Q: What are the two sequences?

A: The target is a YqcC-like domain-containing protein from an unclassified Cycloclasticus, possibly just one domain of it: MKNKYHAVADVLLKLEMEMRANSLWTAITPSSVGLHSIQPFCVDTLFFHEWLQFIYIPQLKNIVEEGRQLPSSCDIVPMAEESFKLTNKRTDTILELLVECEQILMT

The starting design is an 87-residue minibinder: GAFDIENLSPEELKEYRKYGGRALAKAMARLVKKYGREKGIEKLRKIILEAVRELLEKHPEFYEELRDPNNALNKSSIFVKYAAKYL

In silico complex, binder last:
């Protein structure tokens, strides 16, 4: 469990770094309504990279910081693959990191 | 459920394993391409609600998890695992 928390934290830091390096990290916070969408992945209010930045990464970080039980999977890789087809930005390393995080969660 | 996984051919099983977030993302892409983003997302929202309704009719135990505002990851995961097949 201790190593799993460190592994998740490490992947999330790398994920943020790659998103910043590829202009997929915004300085502008979405509205509160947008962040609290009831739709899966906030598909109606957020781009997928915004969902990663403002929902996925912070919620996993909070679980790690509070020592709560990590989810056994988040099941986001197929959604990420299709969503990343819609942008001209480089996402191959970001996708690899999402796969790695999913593998860590499933251990 | 609506499909009996045990009776699927190998090709059908391969397609079934593509359910979840891929199905959602493809539905979104098709609707946005056909109707534009605003109208496409409006139609997608309706389809998502119908898929969730189908899920909850058959599996009411997911009701509380889908309503939890503090666990958005779980909400999305439940949708891609169990509801997206009704899209």
């Amino acid at each position: 469990m201790k190593n799993k928390y460190h592994a998740v934290a490490d992947v999330l830091l790398k994920l943020e770094m790659e998103m910043r390096a590829n202009s997929l990290w915004t300085a502008i916070t979405p509205s509160s309504v947008g962040l609290h969408s009831i739709q899966p992945f906030c598909v109606d209010t957020l781009f997928f990279h915004e969902w990663l930045q403002f929902i996925y990464i912070p919620q996993l970080k909070n679980i790690v910081e509070e020592g709560r039980q990590l989810p056994s999977s988040c099941d986001i890789v197929p959604m990420a693959e299709e969503s990343f087809k819609l942008t001209n930005k480089r996402t191959d390393t970001i996708l690899e990191l999402l796969v790695e995080c999913e593998q860590i969660l499933m251990t | 459920g609506a499909f009996d996984i045990e009776n699927l051919s190998p090709e059908e099983l391969k397609e079934y394993r593509k359910y979840g977030g891929r199905a959602l993302a493809k539905a979104m892409a098709r609707l946005v391409k056909k109707y534009g983003r605003e109208k496409g997302i409006e139609k997608l929202r309706k389809i998502i609600l119908e898929a969730v309704r189908e899920l909850l009719e058959k599996h009411p135990e997911f009701y509380e998890e889908l309503r939890d505002p503090n666990n958005a990851l779980n909400k999305s995961s439940i949708f891609v695992k169990y509801a997206a097949k009704y899209l």

All structures and outcomes here are computed predictions, not assay measurements.

Q: Where does the binder sit?

A: Its helices 1, 2 and 4 gather around a target loop carrying Q39, P40, F41, V43 and D44. Helix 1 also meets the target's M79 and E82, while helix 4 reaches its W51, Y56, Q59, L60 and D75.

Q: How does K26→R + I48→H + K81→H fare?

A: K26 in helix 1 touches target E82, I48 in helix 2 touches target Q39 and P40, and K81 in helix 4 forms a salt bridge with target D75. The design is a far poorer predicted binder, with no reliable placement. Lost nonpolar contact or a lost charge pair could contribute.

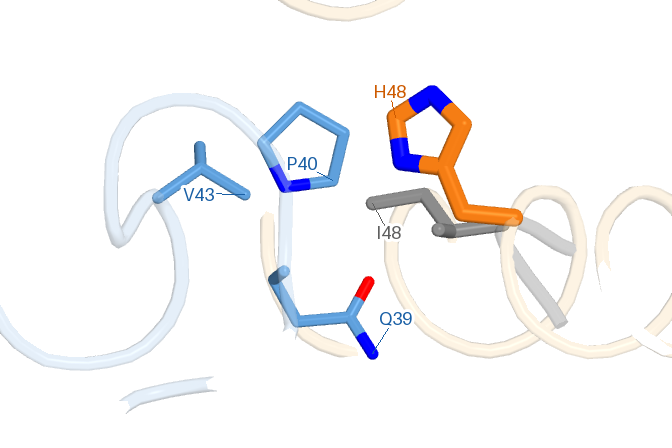
I48→H near target Q39, P40 and V43, with the old side chain gray, the new one orange and target residues blue. Only one of the repeated predictions is pictured each time, with dashes for its possible hydrogen bonds; the text follows the consensus of the predictions, so the two can differ.

Q: What about L24→Y?

A: L24, in helix 1, rests against target P40, F41 and M79. The change gives a better predicted binder, which becomes the working design. Tyrosine keeps those neighbors and hydrogen-bonds to the backbone of P40, so a ring with a polar tip seems to suit this mostly nonpolar patch.

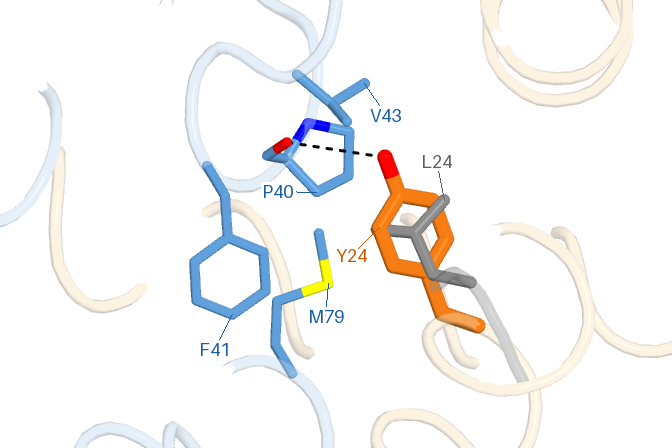
L24→Y with target P40, F41, V43 and M79.

Q: And M28→Q + V52→E + L66→N?

A: M28 in helix 1 now lies against target M79, E82 and L86. V52 in helix 2 has no lasting contact, and L66 in helix 3 touches target I38. This is a far poorer predicted binder. The pose shifts: Q28 hydrogen-bonds to the target backbone at V43 and L46, E52 grazes target Q39, and N66 loses contact. Binder Y24 also leaves target F41 and M79, suggesting that the new bonds cannot repay the lost nonpolar packing.

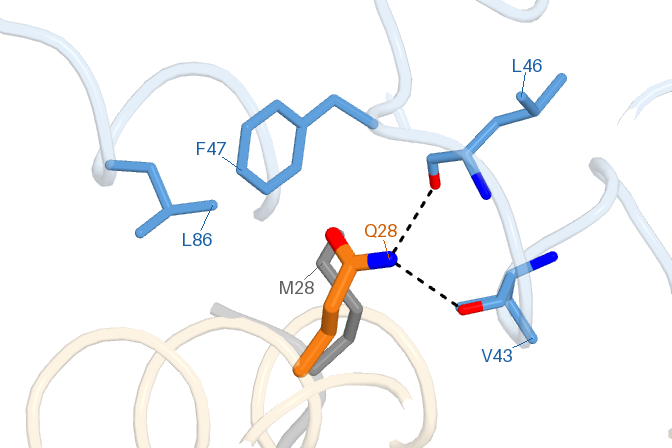
M28→Q with target V43, L46, F47 and L86, the old binder laid onto the new pose.

Q: What happens with I41→L + L49→E + L66→N?

A: In helix 2, I41 contacts target V43 and D44, and L49 brushes target I38 and Q39. L66 meets that same I38. The result is a far poorer predicted binder. The new residues only skim the target, and binder R45 loses its salt bridge to target D44. A looser hold on the loop may be responsible.

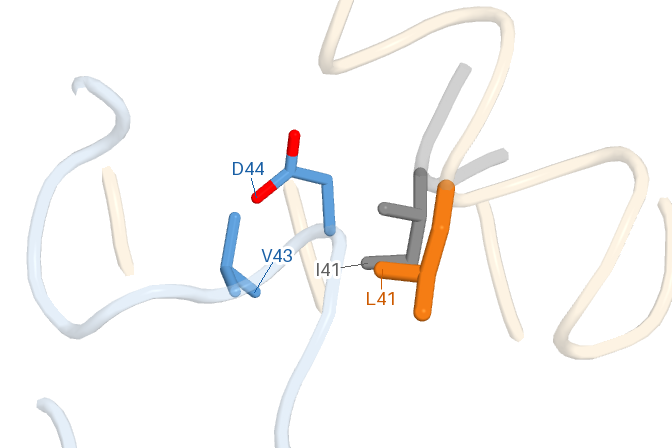
I41→L with target V43 and D44.

Q: How about Y24→H + A25→E + I41→V?

A: Y24 holds target P40, F41 and M79; its neighbor A25 sits against target P78, M79 and E82; and I41 meets target V43 and D44. Together the changes make a far poorer predicted binder, whose position is uncertain. Glutamate at 25 might crowd the site and repel E82, while the smaller residues at 24 and 41 might cover less surface.

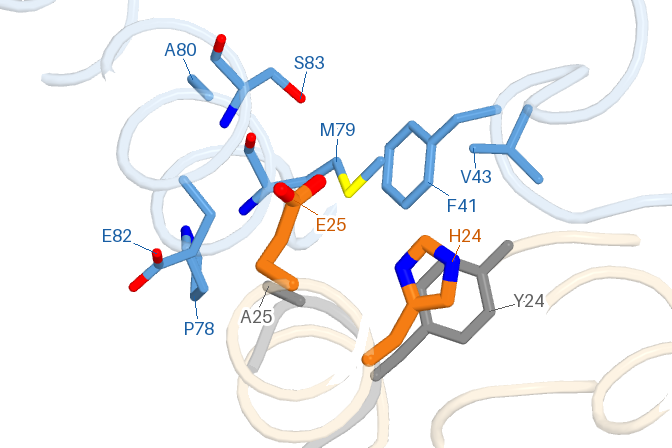
A25→E and Y24→H laid onto the earlier pose, near target F41, P78, M79 and E82.

Q: What does K75→E + S76→N + V80→P do?

A: All lie in helix 4, where K75 hydrogen-bonds to the backbone of target S37, and S76 and V80 touch target P40. It is a poorer predicted binder. E75 instead meets target P71 and hydrogen-bonds to target S72, while N76 and P80 have no stable contact. Uncovering P40 probably hurts, and proline may distort the helix.

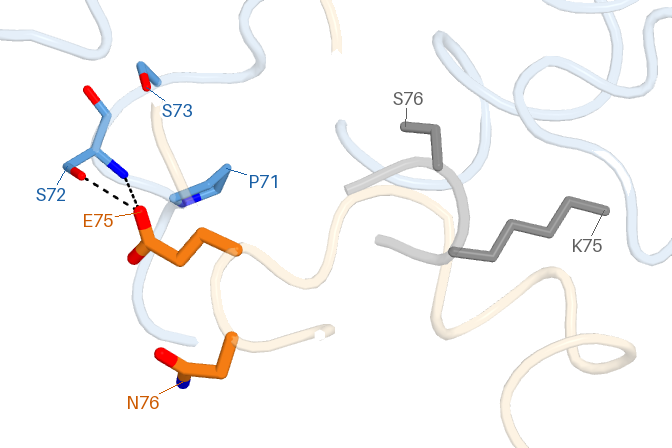
K75→E and S76→N with target P71, S72 and S73, the old binder laid onto the new pose.

Q: And R17→Y + R22→V + V32→Y?

A: Along helix 1, R17 grazes target S72 and D75, R22 touches target P78, and V32 touches target L86. A far poorer predicted binder results, without a dependable pose. Removing positive charge near an acidic surface, or adding bulky rings, might explain it.

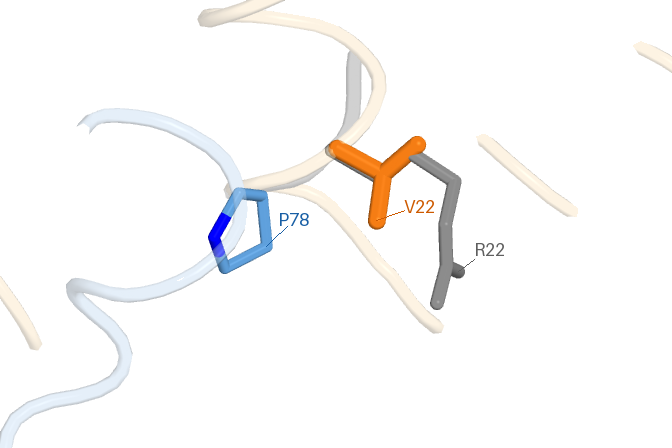
R22→V with target P78.

Q: What about L66→N alone?

A: L66 leans on target I38 from helix 3. On its own, the change yields a poorer predicted binder. Asparagine finds no regular partner, and binder P69 loses its backbone hydrogen bond to target Q59. In this setting, it seems to give up a nonpolar contact for nothing.

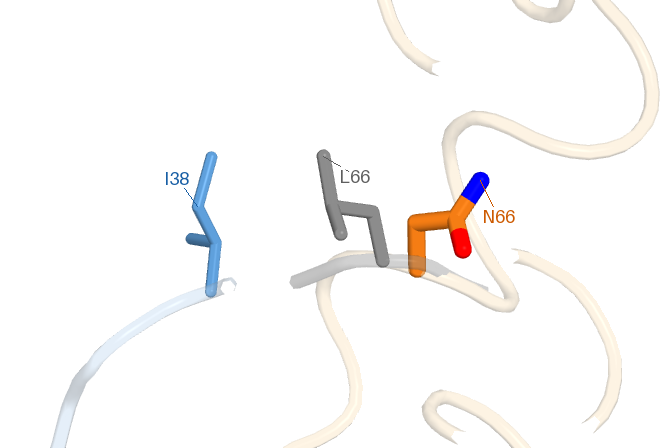
L66→N with target I38.

Q: How does G21→I + V52→E + L66→N turn out?

A: G21, in helix 1, makes a backbone hydrogen bond to target D75. V52 has no consistent contact, and L66 touches target I38. This combination is a better predicted binder and becomes the working design. I21 nestles against target F41, D75 and P78, E52 reaches I38, and N66 now hydrogen-bonds to the target backbone at H36 and S37. Binder Y24 loses its hydrogen bond to target P40. Isoleucine plausibly fills space that glycine leaves empty, though no design tests that change alone.

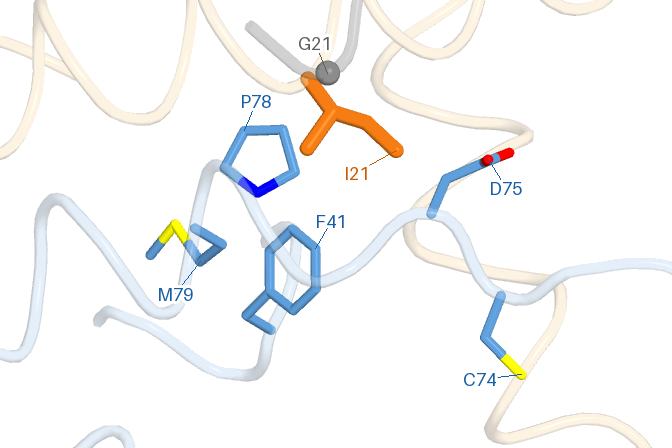
G21→I with target F41, D75 and P78.

Q: What follows from N70→S?

A: N70, in a binder loop, hydrogen-bonds to target R68. The design is about as good a predicted binder, and the working design stays. Serine merely brushes target Q59, so the lost bond appears dispensable.

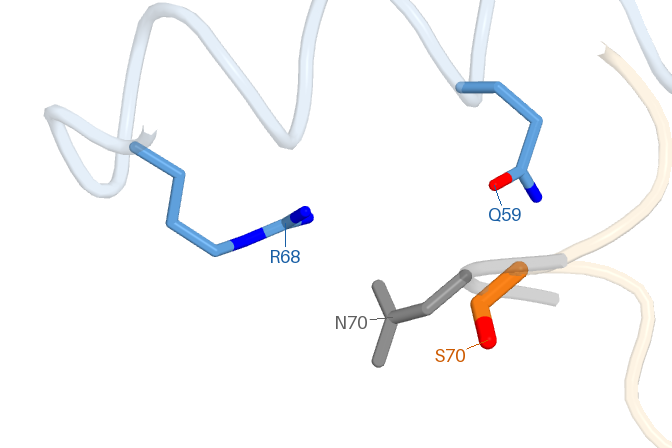
N70→S with target Q59 and R68.

Q: And V32→R?

A: V32 sits against target L86. Arginine there makes a far poorer predicted binder. It only grazes target F47, and binder R37 loses a hydrogen bond to the backbone of target V43. A long, charged side chain probably fits badly in this nonpolar spot.

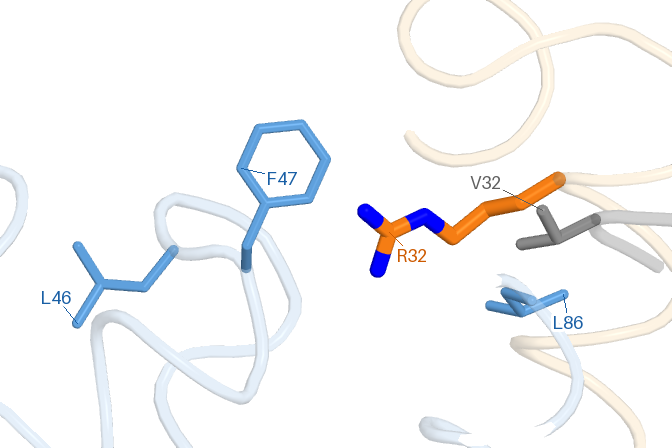
V32→R with target L46, F47 and L86.

Q: What about I21→T + R22→W + A72→F?

A: I21 contacts target F41, D75 and P78, R22 shares P78, and A72 in helix 4 lightly touches target I55 and Q59. This design is a far poorer predicted binder. T21 loses D75, W22 stays on P78, and F72 presses against I55 and Q59. The pose shifts, and binder R37 loses its hydrogen bonds to the target backbone. The large rings may push the binder out of place.

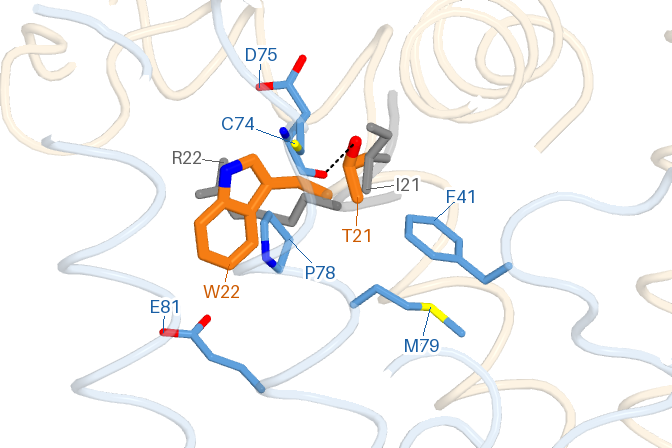
I21→T and R22→W near target F41, D75 and P78.

Q: How does I21→E + R22→E + S76→V do?

A: I21 and R22 cover the target patch around P78, while S76 touches target P40 and F41 and hydrogen-bonds to the latter's backbone. Here the outcome is a far poorer predicted binder. E21 loses F41 and P78 and brings negative charge beside target D75. E22 keeps P78, and V76 touches F41 without the hydrogen bond. Repulsion and the missing bond are both plausible costs.

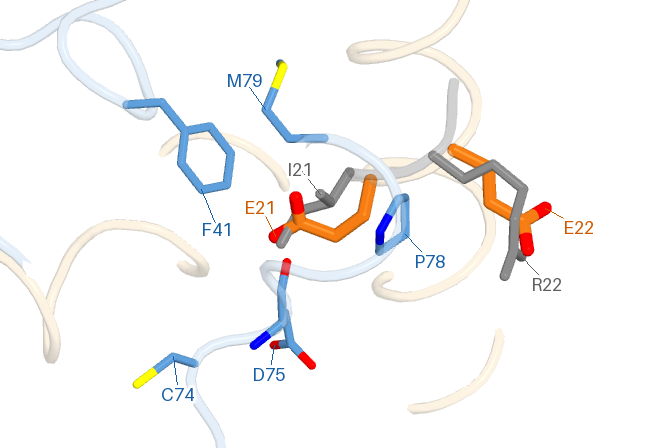
I21→E and R22→E near target F41, D75 and P78.

Q: What does R45→F bring?

A: R45, in helix 2, lies along target Q39. The design is a poorer predicted binder, although phenylalanine reaches target V43 and D44 as well as Q39. Touching more is not enough; positive charge may suit the neighborhood of D44 better.

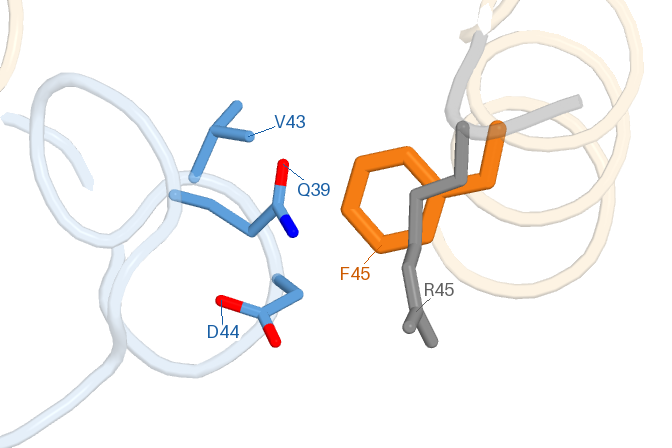
R45→F with target Q39, V43 and D44.

Q: And L49→E + A72→L + K81→A?

A: L49 and K81 have no persistent target contact at this stage, and A72 just brushes target I55 and Q59. These changes give a better predicted binder, the new working design. L72 settles against I55 and Q59, binder K18 gains contact with target D75, and E49 and A81 stay clear. Leucine may fill the gap more comfortably than phenylalanine, but neither is tested alone.

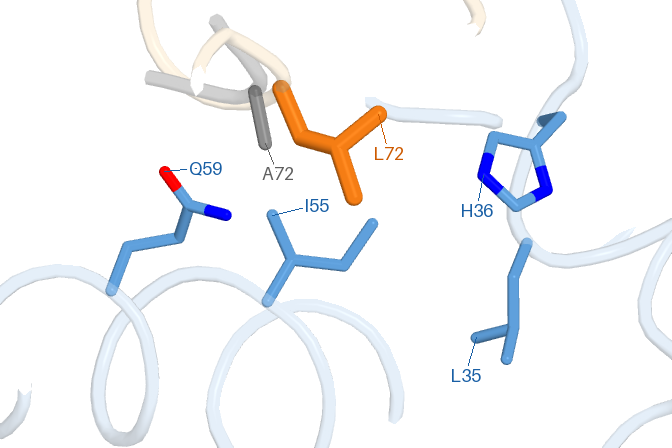
A72→L near target I55 and Q59.

Q: What about F79→M?

A: F79, in helix 4, covers target I38, Q39 and P40. With methionine, the design is a poorer predicted binder. Binder Y24 regains its hydrogen bond to P40, but the new side chain makes no lasting contact, and binder K75 loses its bond to target S37. The broad ring probably helps seat helix 4 on the loop.

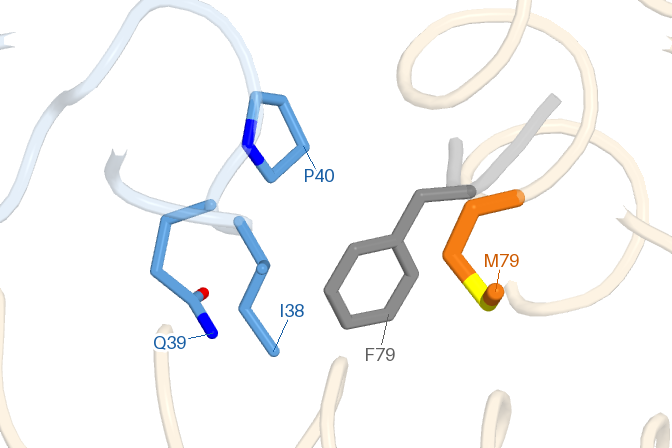
F79→M with target I38, Q39 and P40.

Q: Which design is best overall?

A: It carries G21→I + L24→Y + L49→E + V52→E + L66→N + A72→L + K81→A, and is a far better predicted binder than the start, with a confidently modelled interface: GAFDIENLSPEELKEYRKYGIRAYAKAMARLVKKYGREKGIEKLRKIIEEAERELLEKHPEFYEENRDPNNLLNKSSIFVAYAAKYL

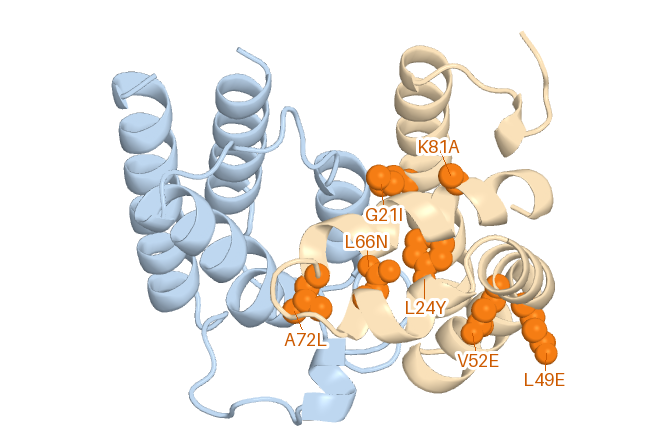
The final complex, target pale blue and binder pale orange, with side chains that differ from the start as orange spheres.

Q: What does this target want from a binder?

A: The predictions favor nonpolar cover for the target's I38 to V43 loop and its surface from P78 to L86. Single changes support tyrosine over leucine at binder position 24, phenylalanine over methionine at 79, valine over arginine at 32, and arginine over phenylalanine at 45.

Combined changes point less directly to isoleucine at binder positions 21 and 41, alanine at 25, methionine at 28 and leucine at 72. In the modelled interface, binder L73 also lies against target W51, Y56 and L60, and binder R37, K75 and S76 hydrogen-bond to the target's backbone.

The predictions argue against acidic residues facing target D75 or E82, long charged ones beside target L86, and possibly proline in helix 4. Asparagine at binder position 66 depends on its surroundings, and new contacts seem to offer little when they displace existing ones.